Substitutions in a nanobody designed against a YkgJ family cysteine cluster protein

The starting design was a 117-residue nanobody (VHH) modelled against a YkgJ family cysteine cluster protein from an Omnitrophica bacterium. All structures and binding outcomes here were predicted by computation, and none was measured experimentally.

Target sequence, possibly a single domain: MTEHIKQFVPSRVCLQCDGCCRFKSADSPWRPKLGPEESAGLAHKITGQDWLDDDGHVRALRSCGENLCRFFNPGDHTCQIYDNRPFECALYPFVLSRSPEGVDVYVHLSCPYVQDTQGSAVLEEYIGYLKGYFQTTAVLDFLGRNAALVHDYSTFFSELQHLFTIKGLRL

Starting nanobody: QVQLQESGGGLVQAGGSLRLSCAASGSSISGYLMGWYRQAPGKQRELVAVIGRPLTKYADSVKGRFTISRDNAKNTVYLQMDSLRPEDTAVYYCNALDLGADPYDYWGQGTQVTVSS

Residues are numbered sequentially along each chain, without an antibody numbering scheme. The nanobody sat mainly on target loops. Its CDR3 ran from target Ser110 to a patch including Gly19, Lys24, Trp30 and Tyr92, while CDR2 reached target Gln115, Asp116 and Gln118. Leu33 of CDR1 rested on target Leu109, and framework residues Tyr37 and Leu47 met target Ser158. All substitutions were made in the nanobody, and each mutant was built from, and compared with, the best design so far.

1. D98Y+D102F, in CDR3, was predicted to impair binding severely. Asp98 had only grazed target Ser110, but Asp102 had packed against target Phe23, Lys24 and Trp30, hydrogen-bonded to Ser28 and the Lys24 backbone, and formed a salt bridge with Lys24. The mutant could not be placed reliably and was discarded. Phenylalanine cannot supply those polar side-chain interactions, a plausible cause, although Tyr98 may have contributed.

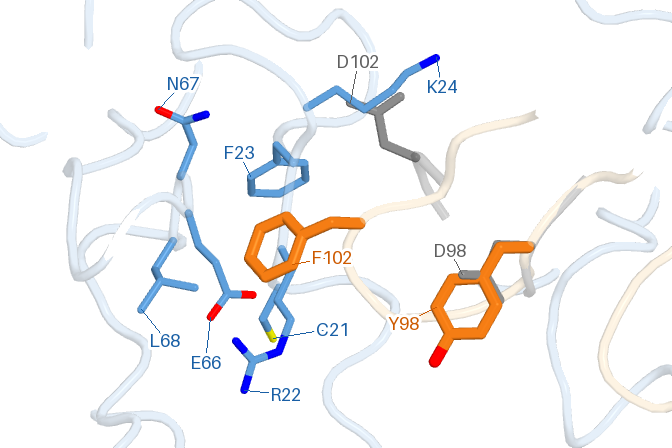
D102F+D98Y overlaid on the earlier pose near target Arg22, Phe23 and Lys24, with old side chains gray, new ones orange and target residues blue. Each close-up shows one of several predicted models, with close polar atoms joined by dashes; the description keeps to bonds found in a majority of the models.

2. G52P+P54L+A101V also brought a large predicted loss of binding. In CDR2, Gly52 had lain at the edge of target Gln115, and Pro54 had packed on target Gln118. In CDR3, Ala101 had contacted target Cys20 and Tyr92 and made a backbone hydrogen bond with Gly19. No dependable pose emerged. Moving a proline could have reshaped CDR2, and branched valine could have crowded CDR3, but these effects were not separable.

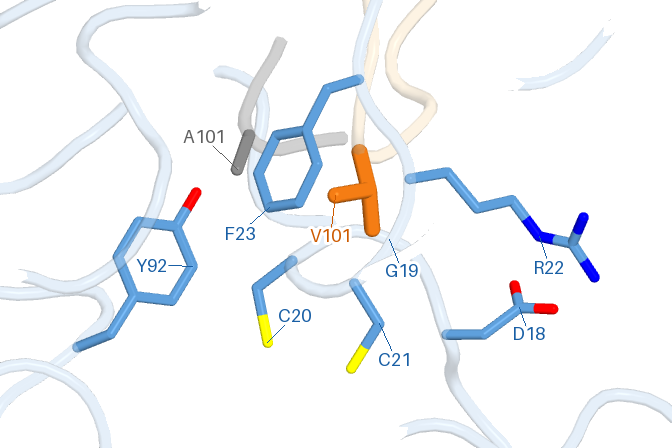
A101V overlaid on the earlier pose near target Gly19, Cys20 and Tyr92.

3. For L97I+D102A, both in CDR3, binding was predicted to be greatly impaired, again without a credible pose. Leu97 had packed on target Glu159, and isoleucine preserved its hydrophobic character. Alanine removed the carboxylate that Asp102 had presented to target Lys24 and Ser28, making it the likelier, though unproven, cause.

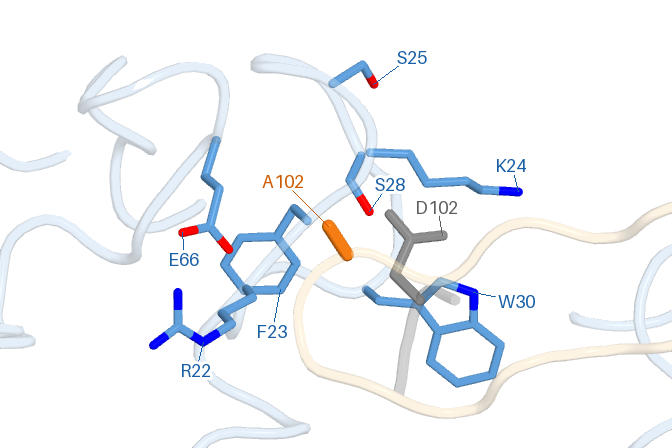
D102A overlaid on the earlier pose near target Phe23, Lys24, Ser28 and Trp30.

4. A101R, in CDR3, was predicted to improve binding and became the best design so far. Arginine kept alanine's backbone hydrogen bond with target Gly19 and its packing on Cys20 and Tyr92. It additionally packed on target Trp30 and hydrogen-bonded to that residue's backbone. The longer side chain apparently reached surface that a methyl group could not.

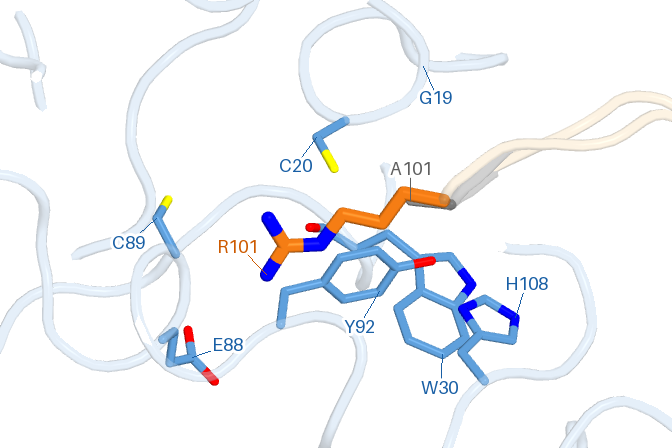
A101R beside target Gly19, Cys20, Trp30 and Tyr92.

5. L33D, in CDR1, was predicted to impair binding sharply and was dropped. In the best design so far, Leu33 made only slight contact with target Leu109 and Gln115, yet the mutant yielded no reliable complex. Such light contacts did not explain the size of the loss. A charge may have been costly to bury beside target Leu109, or the leucine may have supported the nanobody's own loops.

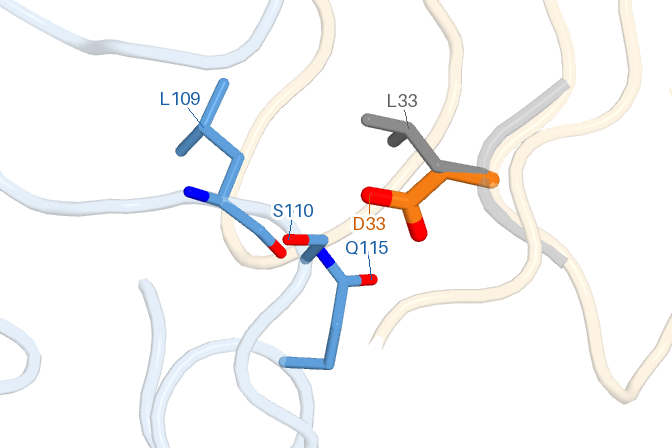
L33D overlaid on the earlier pose near target Leu109, Ser110 and Gln115.

6. L55S+L99F+P103G improved predicted binding, and all three substitutions were carried forward. In CDR2, Ser55 gave up leucine's packing on target Leu109, retained contact with Gln118 and added a hydrogen bond to Gln115. In CDR3, the larger Phe99 covered target Gln115 as well as Ser110 and Pro112. Gly103 lost proline's backbone hydrogen bond to target Lys24, while nanobody Tyr104 gained a bond to the Lys24 backbone. Nanobody Leu33 also gained packing on target Glu159, and Pro54 lost its packing on target Gln118. Better engagement of Gln115 may have helped, but no substitution could be credited alone.

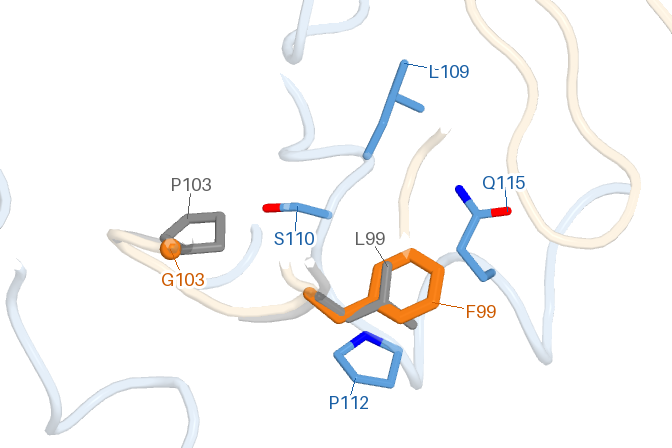
L99F+P103G, with target Leu109, Ser110, Pro112 and Gln115.

7. K57R, in CDR2, was predicted to impair binding, so lysine was retained. Arginine preserved the hydrogen bonds to the backbone of target Phe157 and Leu160 and added another to that of Ser158. Meanwhile, nanobody Ser55 switched its hydrogen bond from target Gln115 to Gln118. The bulkier guanidinium group may have shifted CDR2, although the contacts did not clearly account for the loss.

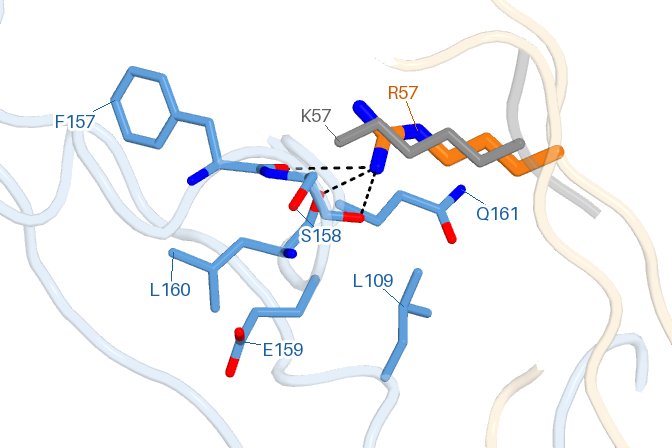
K57R beside target Phe157, Ser158 and Leu160.

8. With S30D+P54K, binding was predicted to improve, and this mutant became the best design so far. Position 30, in CDR1, made no persistent target contact as either residue. In CDR2, Pro54 had only brushed target Gln115 and Gln118, whereas Lys54 hydrogen-bonded through its backbone to Gln115 and also bonded to the Asp116 backbone. Replacing proline frees a backbone NH, and lysine adds a flexible donor. The contacts thus pointed to position 54, though it was not tested alone.

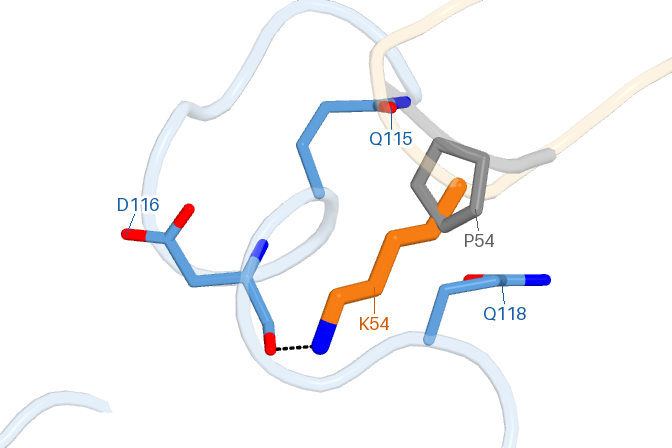
P54K beside target Gln115, Asp116 and Gln118.

9. S55P+L97S+F99L was predicted to weaken binding and was not kept. In CDR2, Pro55 lacked serine's hydrogen bond to target Gln115. In CDR3, Ser97 scarcely reached target Glu159, and Leu99 packed on target Ser110 but no longer on Pro112 or Gln115. Nanobody Lys54 lost its bonds to target Gln115 and Asp116, and Gly100 lost one to target Ser110. New contacts from nanobody Thr56 and Gly103 apparently did not compensate for this thinner interface.

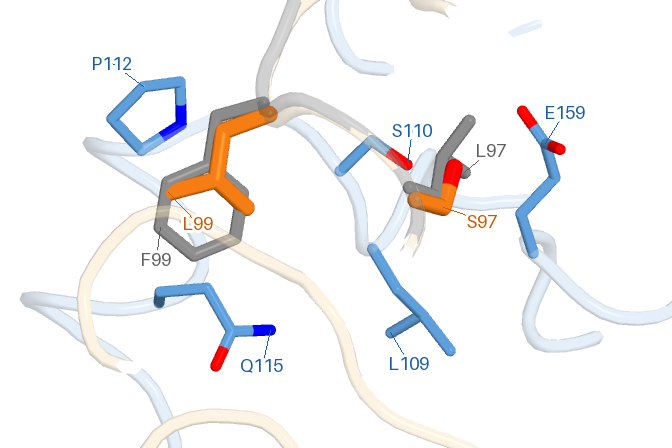
F99L+L97S, with target Ser110, Pro112, Gln115 and Glu159.

10. Predicted binding was impaired by S55G+D102E+Y104L, which was also set aside. In CDR3, Glu102 kept the hydrogen bonds to target Ser28 and the Lys24 backbone but lost packing on Phe23, and Leu104 packed on target Lys24 as tyrosine had. In CDR2, Gly55 and Lys54 no longer bonded to target Gln115, and Lys57 left target Leu109. Either the loosened CDR2 or the longer acid could have been responsible.

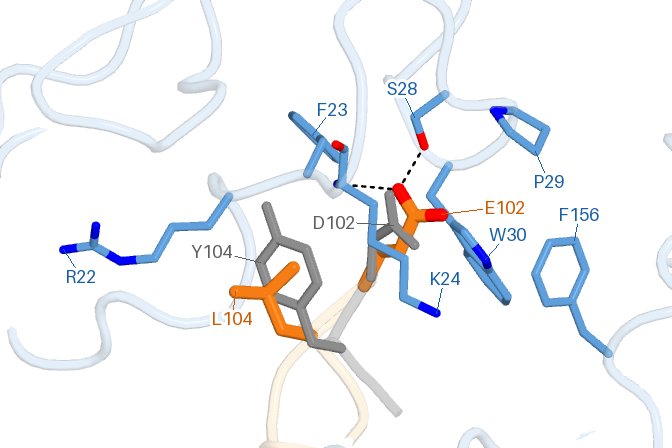
D102E+Y104L, with target Phe23, Lys24, Ser28 and Trp30.

11. S55L+D105W was likewise predicted to impair binding. Restoring leucine in CDR2 recovered its packing on target Leu109 but removed the hydrogen bonds from positions 54 and 55 to target Gln115, along with Lys57's contact with Leu109. In CDR3, Trp105 replaced an aspartate with no lasting contact and merely skimmed target Lys24, Ser158 and Glu159. Nanobody Asp102 and Gly103 gained polar contacts with target Lys24, but these seemingly did not offset the losses, and the mutant was dropped.

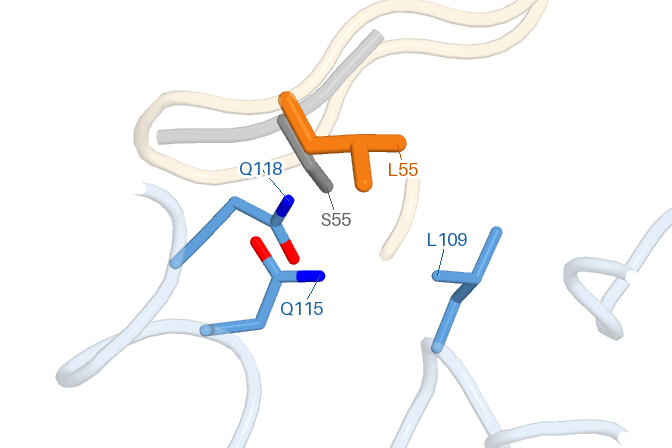
S55L beside target Leu109, Gln115 and Gln118.

12. L33N+G52R caused a large decline in predicted binding and was rejected. In CDR1, Asn33 traded packing on target Leu109 and Glu159 for hydrogen bonds to Ser110 and Gln115. In CDR2, Arg52 packed on target Leu109 and Gln115 and bonded to the Ser158 backbone. However, nanobody Lys54 and Ser55 lost their bonds to target Gln115, and Tyr37 lost its packing on target Ser158. The new contacts appeared to displace better ones.

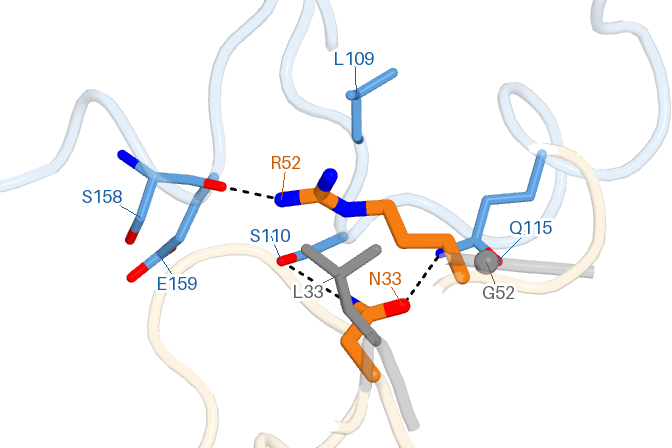
L33N+G52R, with target Leu109, Ser110, Gln115 and Ser158.

13. G52S+R101Y+D102Y was predicted to impair binding heavily, and no trustworthy pose was obtained. It added a side chain at CDR2 position 52, near target Gln115, and placed adjacent rings in CDR3, where Arg101 and Asp102 had engaged target Trp30 and its surroundings. Crowding and loss of the carboxylate were both plausible causes.

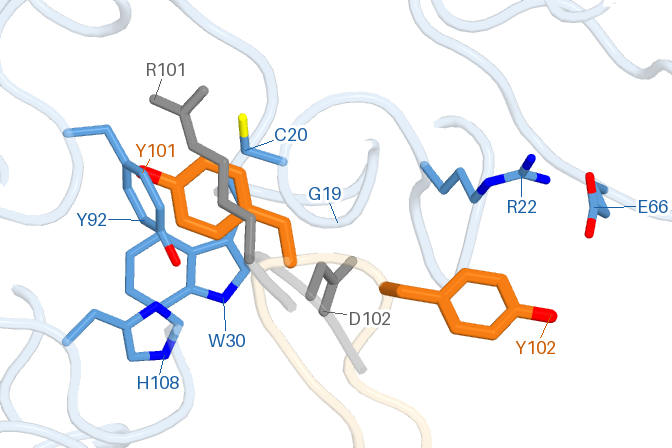
R101Y+D102Y overlaid on the earlier pose near target Gly19, Trp30 and Tyr92.

14. V50I+D98S+R101L left predicted binding essentially unchanged and was not adopted. In CDR3, Leu101 retained arginine's backbone bond with target Gly19 and packing on Cys20, Trp30 and Tyr92, but not the hydrogen bond to Trp30. Ser98, like aspartate, only grazed target Ser110. In CDR2, Ile50 packed more fully than valine on target Ser158. Nanobody Lys54 and Ser55 lost their bonds to target Gln115, while Ser55, Lys57 and Asp102 gained other polar contacts. Packing may therefore have mattered more than charge at position 101, although compensation was possible.

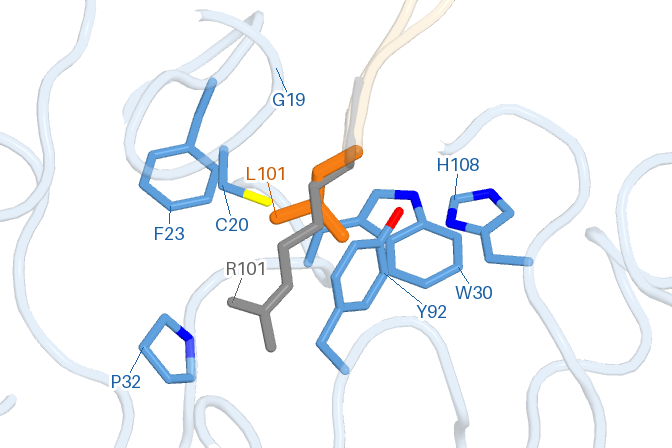
R101L beside target Gly19, Cys20, Trp30 and Tyr92.

15. R53D+L97H was predicted to impair binding and was not carried forward. In CDR2, Asp53 kept the backbone hydrogen bond to target Gln115, but arginine's salt bridge with target Asp116 gave way to neighboring negative charges. In CDR3, His97 kept leucine's packing on target Glu159 and added a hydrogen bond, and Asp102 regained its salt bridge with target Lys24. Repulsion at position 53 probably outweighed these gains.

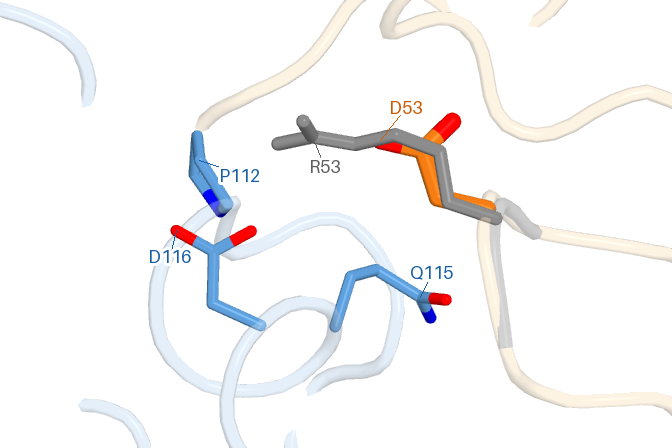
R53D beside target Pro112, Gln115 and Asp116.

The best design overall was mutant 8, carrying S30D+P54K+L55S+L99F+A101R+P103G. Its predicted binding was far better than that of the starting design, and its interface was modelled with confidence.

Final nanobody: QVQLQESGGGLVQAGGSLRLSCAASGSSIDGYLMGWYRQAPGKQRELVAVIGRKSTKYADSVKGRFTISRDNAKNTVYLQMDSLRPEDTAVYYCNALDFGRDGYDYWGQGTQVTVSS

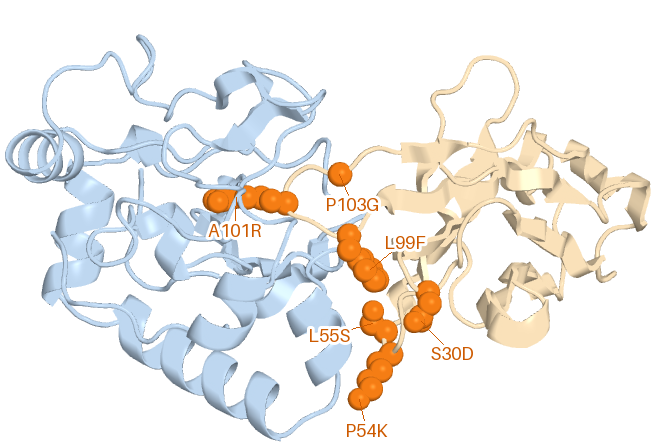
The final complex, with the target pale blue, the nanobody pale orange and side chains that differ from the start as orange spheres.

For this target, the predictions favored a CDR3 with aspartate at 102 facing target Lys24 and Ser28, and a side chain at 101 long enough to pack on target Trp30, such as arginine or possibly leucine. Gly100 and Phe99 covered the target's Ser110 to Gln115 stretch, and Leu97 rested on target Glu159. In CDR2, they favored a positive charge at 53 opposite target Asp116, hydrogen-bonding residues such as Lys54 and Ser55 around target Gln115, and lysine over arginine at 57. Hydrophobic Leu33 was preferred beside target Leu109, with framework Tyr37 and Leu47 remaining on target Ser158.

The predictions argued against a polar residue at 33, an acid at 53, and replacing Gly52, Ser55 or Asp102, although much of this evidence came from combined substitutions. Added hydrogen bonds did not by themselves improve predicted binding, particularly when existing bonds to target Gln115 were lost.